Editing a minibinder against 7,8-dihydroneopterin aldolase

Target, bacterial 7,8-dihydroneopterin aldolase: MKIRLNEMVFYGFHGVNAEERSLGQRFIVSAVLHTNPTIDKTIRRLEDTIDYTKVYAEIKEIMESRQFYLLEDCANTIADKLLADFPLLEKLTICIQKPSVPIPGSLKSVEVILSRTRNNQEDNLSQ

Starting binder: NSALEAEIARRESEIAQVEIKAEAYIESLIAEGISEAEIEYYLRMLEKNYKKMERELEEARARQ

Predicted complex (target, then binder):
Amino acid sequence: MKIRLNEMVFYGFHGVNAEERSLGQRFIVSAVLHTNPTIDKTIRRLEDTIDYTKVYAEIKEIMESRQFYLLEDCANTIADKLLADFPLLEKLTICIQKPSVPIPGSLKSVEVILSRTRNNQEDNLSQ
Amino acid sequence: NSALEAEIARRESEIAQVEIKAEAYIESLIAEGISEAEIEYYLRMLEKNYKKMERELEEARARQ
């Protein structure tokens, strides 16, 4: 199964510049979540899939309560948290977009994109 | 002490920057057509971070 959370908007204080850390700005986050397709026909209940409302809440908590110098670090932190908390998650892509404020730049936006596949095969299934 | 004095000065400068620039930044977002509900959310986040910066400054001053 593929689940997309499209264009989640948060106000955050991420960046290396003092203004970014003190004044903040909008961040636009998107996530693509992949689960094993072999179980698709057996999904009946919420516990059979990824609860995307909990995914949203975890991303929101990180974006709003944390302060990162680098968007790459923010993306890695989100990926680590989601892979830890959602065992059905096999692969994800996290996109963090920082739209330009009109005053300083000619650049419309910066986007960091991280793709991660679950790397601890059998660790989570140790029996 | 001089490291602590530099920290206090940096924190004071960051707070002053928000006080000077926040209104103009919010007005630019309004001009972009951002909804009133989104502006209220941004203002709440700005206020929350401003209070956090004030608290951290007072904690730094208390260590002098």
């Amino acid at each position: 199964m593929k689940i997309r959370l499209n264009e989640m908007v948060f106000y955050g204080f991420h960046g290396v510049n003092a203004e970014e850390r003190s004044l903040g700005q909008r961040f636009i986050v998107s996530a693509v979540l992949h689960t094993n397709p072999t179980i698709d026909k057996t999904i009946r209940r919420l516990e059979d899939t990824i609860d995307y409302t909990k995914v949203y809440a975890e991303i929101k908590e990180i974006m709003e309560s944390r302060q990162f110098y680098l968007l790459e670090d923010c993306a890695n932190t989100i990926a680590d948290k989601l892979l830890a908390d959602f065992p059905l998650l096999e692969k994800l892509t996290i996109c963090i977009q920082k739209p330009s404020v009109p005053i300083p730049g000619s650049l419309k936006s910066v986007e960091v994109i991280l793709s991660r596949t679950r790397n601890n095969q059998e660790d989570n299934l140790s029996q | 002490n001089s490291a602590l004095e530099a920290e206090i000065a940096r924190r004071e400068s960051e707070i002053a920057q928000v006080e000077i620039k926040a209104e103009a930044y919010i007005e630019s977002l309004i001009a972009e057509g951002i909804s009133e509900a989104e502006i209220e959310y941004y203002l709440r986040m700005l206020e929350k971070n401003y209070k956090k910066m004030e608290r951290e400054l007072e904690e730094a001053r208390a260590r002098q």

All structures and binding effects described here are computed predictions, not measurements.

1. In what direction, if any, would E14V and Y42E move binding to the target? Prediction: Sharply downward, with no reliable placement of the binder. In the starting design, binder Glu14 forms a salt bridge with target Arg21, and binder Tyr42 lies against target Tyr11 and Arg26. Valine cannot pair with a charge and glutamate lacks an aromatic face, so either loss could matter. The starting design remains the running best.

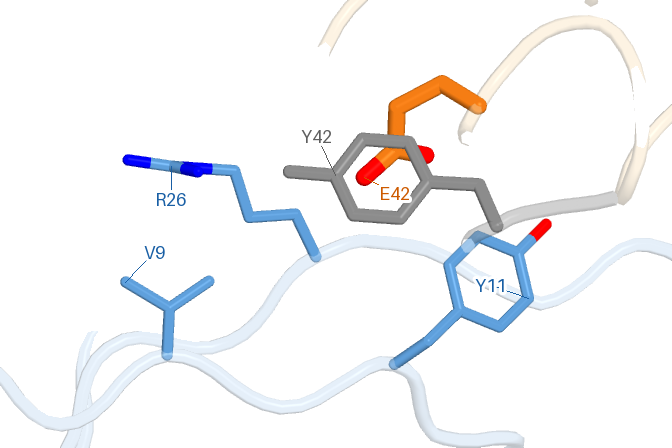
Y42E is shown with the old side chain in gray, the new one in orange, and target Val9, Tyr11 and Arg26 in blue. Each close-up shows one of several predicted models, with close polar atoms joined by dashes; the description keeps to bonds found in a majority of the models.

2. Are V18Q, I34Y and K52H likely to make the binder stickier toward the target? Prediction: No, likely about unchanged. Binder Gln18 trades packing on target Ser22 for a hydrogen bond to its backbone, Tyr34 settles against target Arg26, and His52 stays peripheral. Binder Tyr25 and Leu46 lose some packing, which may cancel the gains. The edits are not kept.

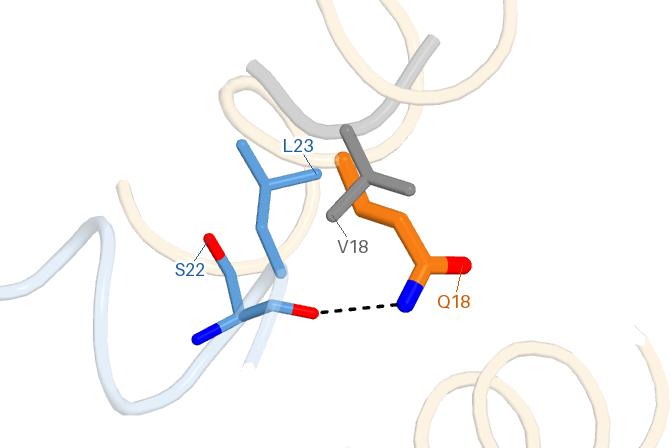
V18Q beside target Ser22 and Leu23.

3. How would you characterise the impact of Q17I and E54M on the bound state? Prediction: The bound state is stabilised. In the binder's first helix, Gln17 only grazes the target, whereas Ile17 nestles against target Ala18, Glu19, Ser22 and Leu23. Binder position 54 makes no lasting contact either way, so nonpolar packing by isoleucine is the likelier cause, though it is not tested alone. Both edits enter the running best.

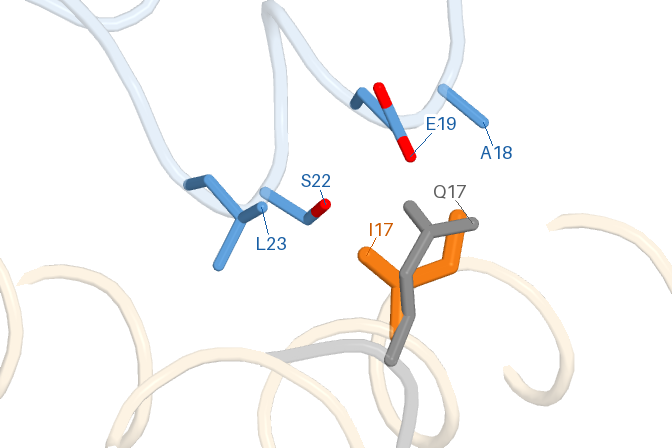
Q17I beside target Ala18, Glu19, Ser22 and Leu23.

4. What's the binding verdict on K21Y and Y42W? Prediction: Unfavorable, with weaker binding. Binder Lys21 pairs with target Glu19 and rests on target Leu23, while the uncharged Tyr21 loses the salt bridge and most of that packing. Binder Trp42 retains the contacts with target Tyr11 and Arg26, so suspicion falls more on the missing lysine. Neither edit is kept.

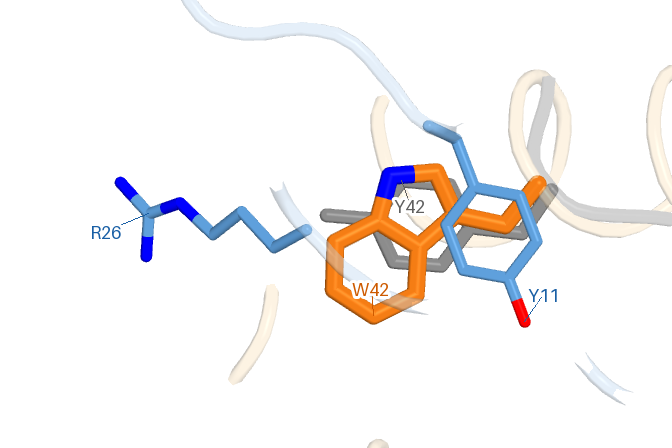
Y42W beside target Tyr11 and Arg26.

5. In what direction, if any, would R10G, Y42Q and M45Y move binding? Prediction: Far downward, and no dependable complex emerges. Removing binder Arg10 might ease repulsion from target Arg21, but glycine tends to loosen helices. Binder Gln42 gives up a ring, and Tyr45 may be too rigid for the space methionine fills among target Tyr11, Phe13 and Glu64. The running best stands.

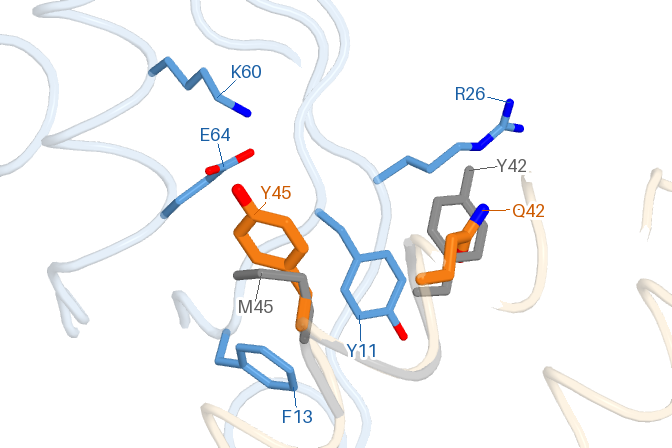
M45Y and Y42Q, overlaid on the earlier design's pose, near target Tyr11, Phe13, Arg26 and Glu64.

6. Are E14I, A22I and Y41H likely to make the binder stickier? Prediction: No, likely less sticky. Binder Tyr41 packs against target Tyr11 and Glu64, hydrogen bonding to the former's backbone and to the latter. The smaller His41 keeps only the bond to Glu64, a plausible source of the decline. Binder Ile14 reaches target Ser22, while Ile22 finds no steady partner. All three edits are dropped.

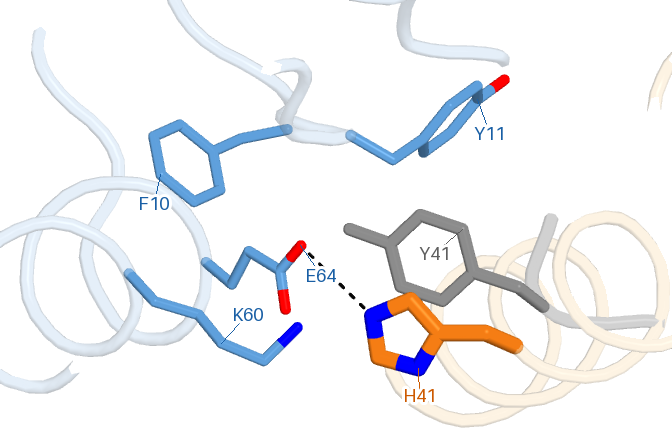
Y41H among target Phe10, Tyr11, Lys60 and Glu64.

7. How would you characterise the impact of I17K, L46K and N49E on the bound state? Prediction: It is destabilised. Binder Lys17 loses isoleucine's packing, and Lys46 merely brushes target Phe13, where leucine covered both Phe13 and Leu23. Binder Glu49 exchanges a hydrogen bond to the target Arg21 backbone for one to target Gln67. Charged groups may suit these partly greasy surfaces poorly. None is carried forward.

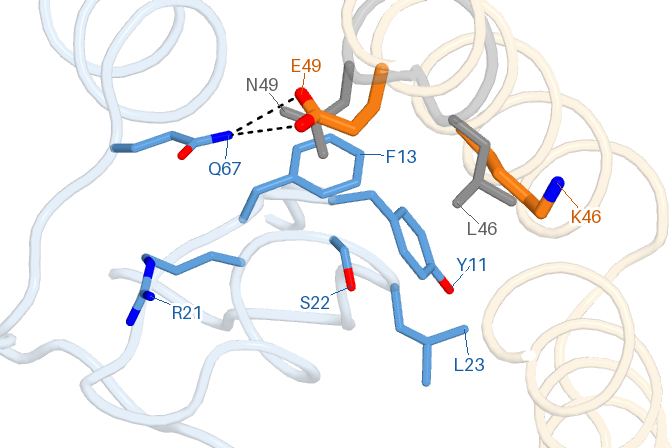
N49E and L46K near target Phe13, Arg21, Leu23 and Gln67.

8. What's the binding verdict on I17A, V18I and N49F? Prediction: Very unfavorable, with much weaker binding. Binder Ala17 seems too short to cover the target helix, although Ile18 still meets target Ser22. Binder Phe49 leans on target Phe13 and Gln67, but its ring cannot supply asparagine's hydrogen bond to the target Arg21 backbone. The running best is unchanged.

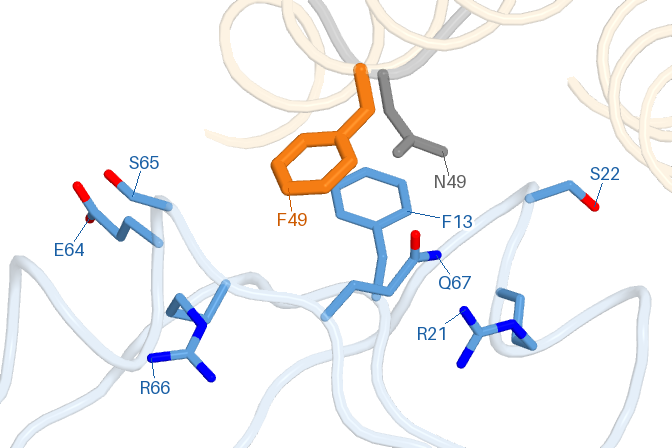
N49F near target Phe13, Arg21, Ser22 and Gln67.

9. In what direction, if any, would I17L and L46F move binding? Prediction: Steeply downward. Binder Leu17 holds target Ala18 and Glu19 but lets go of Ser22 and Leu23. Binder Phe46 keeps target Leu23 while shifting from target Phe13 to Tyr11. Both replacements are hydrophobic, which suggests that shape matters as well as greasiness. Neither is kept.

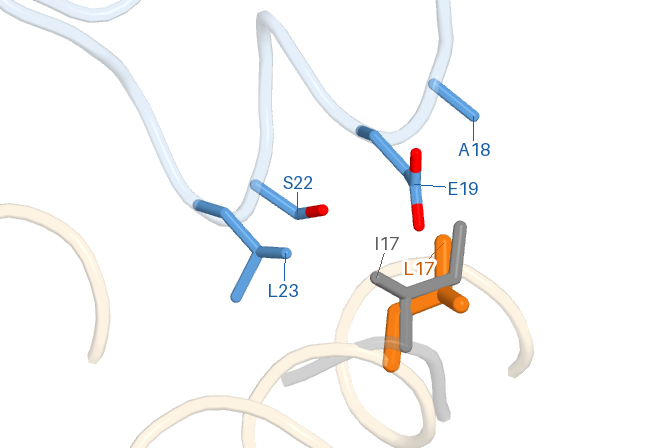
I17L beside target Ala18, Glu19, Ser22 and Leu23.

10. Are E14D and N49T likely to make the binder stickier? Prediction: No, likely far less sticky, with no convincing bound arrangement. Binder Glu14 only skims the target in the running best, whereas Asn49 sits on target Phe13 and hydrogen bonds to the target Arg21 backbone. Threonine may lack the reach for that bond, though a cost from aspartate cannot be excluded. Both edits are discarded.

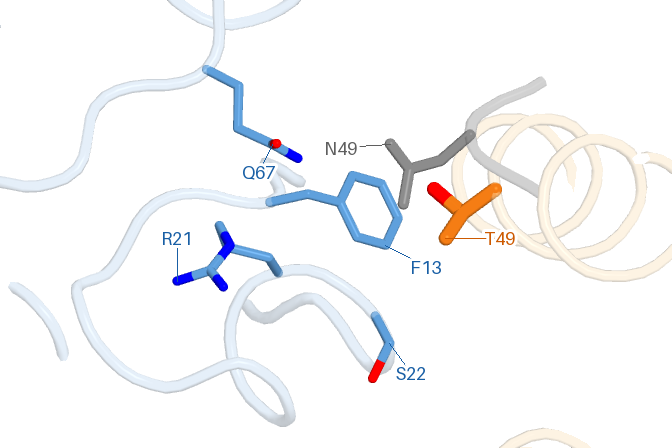
N49T near target Phe13, Arg21, Ser22 and Gln67.

11. How would you characterise the impact of Y25K and L46M on the bound state? Prediction: It is stabilised. Binder position 25 switches its hydrogen bond from target Tyr11 to the backbone of target Gly24, which a long, flexible lysine can reach. Binder position 46 moves from target Phe13 and Leu23 to Tyr11, and binder Glu32 gains a salt bridge with target Arg26. Neither edit can be credited alone, and both join the running best.

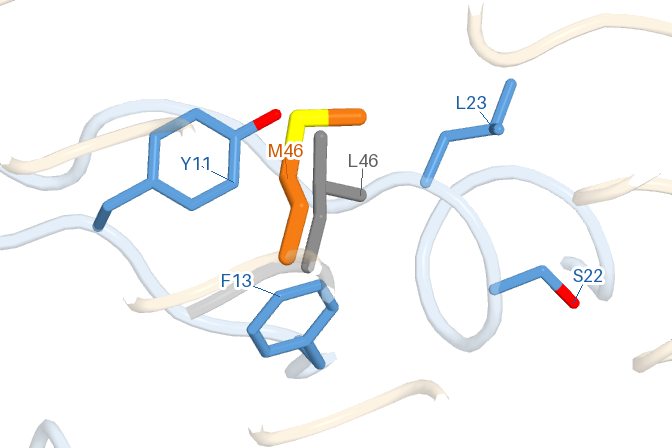
L46M among target Tyr11, Phe13, Ser22 and Leu23.

12. What's the binding verdict on M45V, K48H and N49E? Prediction: Strongly unfavorable, with much weaker binding and an uncertain binder position. Valine probably cannot span target Tyr11, Phe13 and Glu64 as binder Met45 does, and glutamate cannot donate a hydrogen bond to a backbone carbonyl as Asn49 can. Binder Lys48 has little contact to lose. The running best holds.

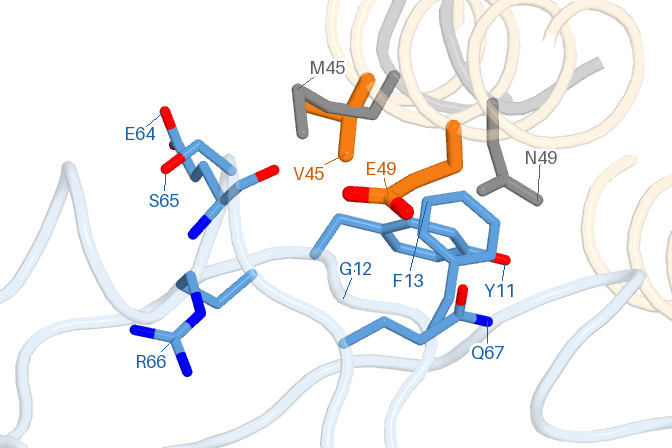
N49E and M45V, overlaid on the earlier design's pose, near target Tyr11, Phe13, Glu64 and Gln67.

13. In what direction, if any, would I17M, E32Q and E58A move binding? Prediction: Downward. Like leucine before it, binder Met17 touches target Ala18 and Glu19 but misses Ser22 and Leu23. Neutral Gln32 forfeits the salt bridge with target Arg26, and binder position 58 stays off the interface. Either the lost packing or the lost charge pair could be responsible. The edits are set aside.

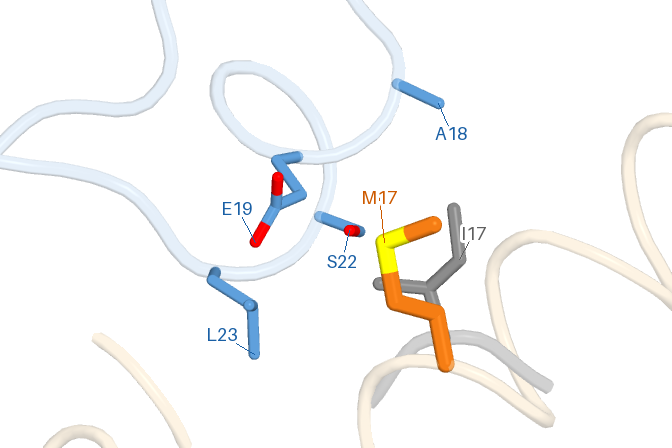
I17M beside target Ala18, Glu19, Ser22 and Leu23.

14. Are L29W and M53Y likely to make the binder stickier? Prediction: No, likely less sticky. Binder Trp29 gains packing on target Tyr11. Binder Tyr53 keeps methionine's contact with target Ser22 and adds hydrogen bonds to target Gln67 and the Arg21 backbone. These gains do not explain the result, but the bulky rings may disturb the fit elsewhere, since binder Glu14 loses its salt bridge and Ile17 part of its packing. Neither edit is retained.

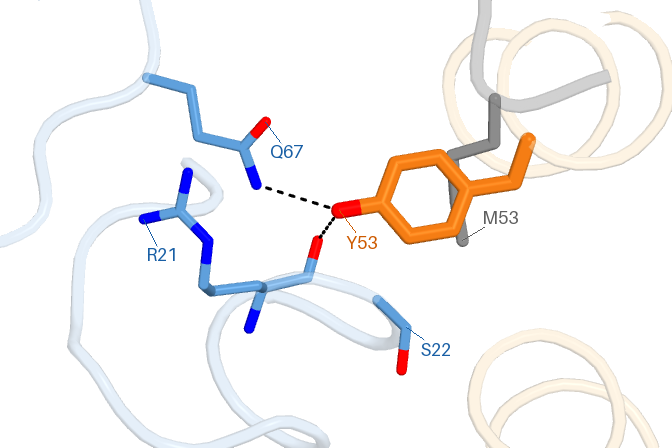
M53Y near target Arg21, Ser22 and Gln67.

15. How would you characterise the impact of E14Y, V18N and M46L on the bound state? Prediction: It is stabilised. Binder Tyr14 replaces a salt bridge to target Arg21 with packing on target Ala18 and Arg21, whose nonpolar portions may suit a ring. Binder Asn18 trades packing for a backbone hydrogen bond with target Ser22, and the restored Leu46 returns from target Tyr11 to Leu23. Binder Glu38 engages target Tyr11 and Arg26, while binder Lys25 and Glu32 lose their polar links. All three edits enter the running best, their separate contributions unresolved.

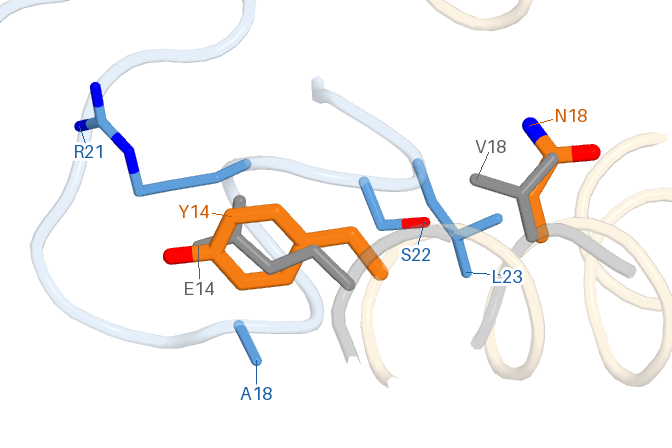
E14Y and V18N beside target Ala18, Arg21, Ser22 and Leu23.

16. What's the binding verdict on A22I, Y42N and N49I? Prediction: Highly unfavorable, with much weaker binding and no trustworthy bound structure. In the running best, binder Asn49 hydrogen bonds to target Gln67 and the backbones of target Arg21 and Ser22, which an isoleucine side chain cannot do. Binder Asn42 also lacks the ring that lies on target Tyr11, while Ala22 has only marginal contact to lose. The edits are dropped.

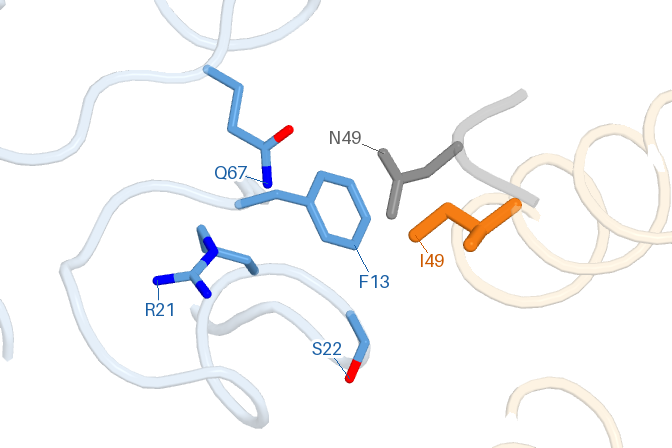
N49I near target Phe13, Arg21, Ser22 and Gln67.

17. In what direction, if any, would I17V, L29V and L46Q move binding? Prediction: Far downward, leaving the binder without a well-defined position. The valines shorten binder Ile17, which covers the target helix, and Leu29, which now meets target Tyr11. Glutamine puts a polar group where binder Leu46 touches target Leu23. Together they probably remove too much hydrophobic surface. The running best stays.

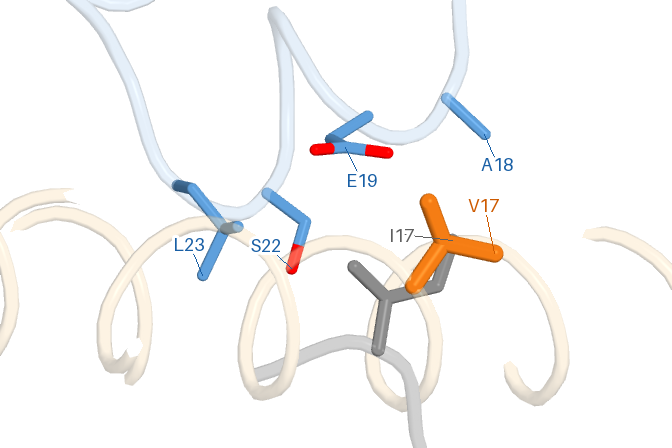
I17V, overlaid on the earlier design's pose, beside target Ala18, Glu19, Ser22 and Leu23.

18. Are L29Q and I34L likely to make the binder stickier? Prediction: No, likely less sticky. Binder Gln29 loses leucine's contact with target Tyr11, and Leu34, in the binder's loop, scarcely reaches target Arg26, where isoleucine packs. Binder Glu38 also loses contacts with both residues, suggesting that this edge relies on well-fitted nonpolar neighbours. Neither edit is kept.

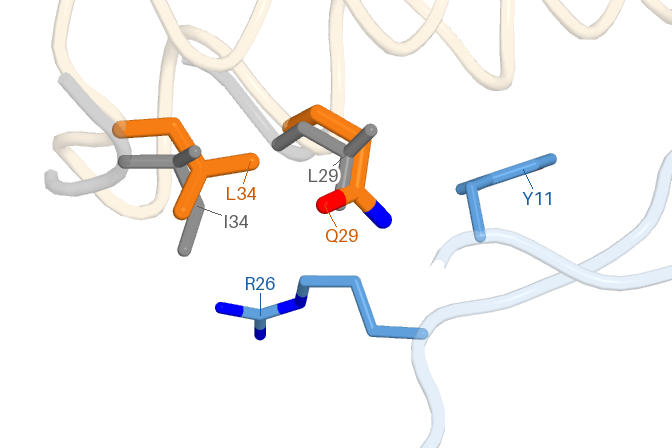
I34L and L29Q near target Tyr11 and Arg26.

19. How would you characterise the impact of Y14M, I34W and N49L on the bound state? Prediction: It is greatly destabilised, and no complex is modelled with confidence. Leucine is close to binder Asn49 in size but lacks its hydrogen-bonding amide. Removing the binder's Tyr14 ring from target Ala18 and Arg21, or crowding target Arg26 with tryptophan, may add to the cost. The edits are not adopted.

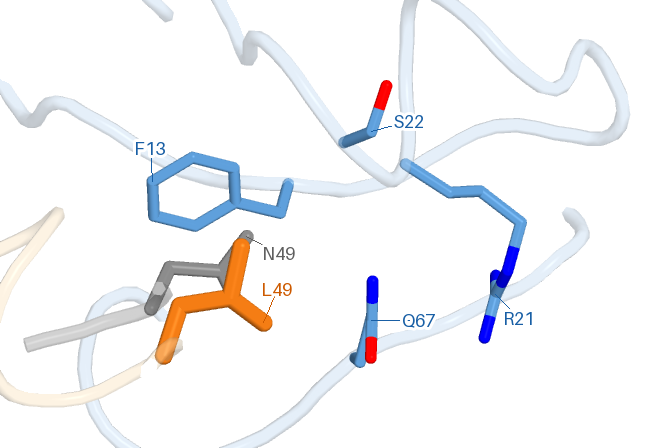
N49L near target Phe13, Arg21, Ser22 and Gln67.

The overall best is variant 15, which carries E14Y, Q17I, V18N, Y25K and E54M. It has a confidently modelled interface and is predicted to bind far better than the starting design.

Final binder: NSALEAEIARRESYIAINEIKAEAKIESLIAEGISEAEIEYYLRMLEKNYKKMMRELEEARARQ

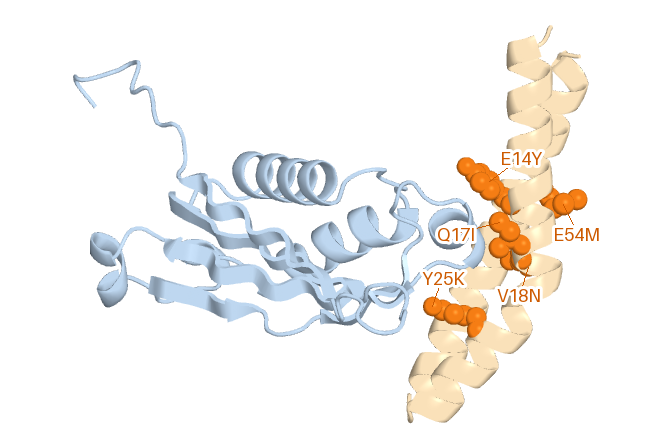
The final complex, with the target in pale blue, the binder in pale orange, and side chains that differ from the start as orange spheres.

The predictions favor a binder that covers both the target helix around Ala18 to Leu23 and the aromatic patch at target Tyr11 and Phe13. On the binder's first helix, they favor isoleucine at 17 for its shape, lysine at 21 to pair with target Glu19, and leucine at 29 against target Tyr11. Binder Tyr14, Asn18 and Lys25 belong to favorable combinations, and Ile34 in the loop rests on target Arg26.

On the binder's second helix, the predictions favor tyrosines at 41 and 42 for packing and hydrogen bonding, a flexible methionine at 45, and leucine or methionine at 46. Position 49 appears to need asparagine, whose amide bonds to the target backbone. Every variant replacing it is predicted to bind more weakly, although here, as everywhere, the edits come in groups and the preference is inferred.

The predictions argue against shortening, reshaping or charging binder Ile17, putting small polar or acidic residues at 42, and replacing the nonpolar side chains at 29 and 46 with polar ones. They also discourage adding bulky rings at 29 and 53 together, where new contacts come with the loss of existing ones.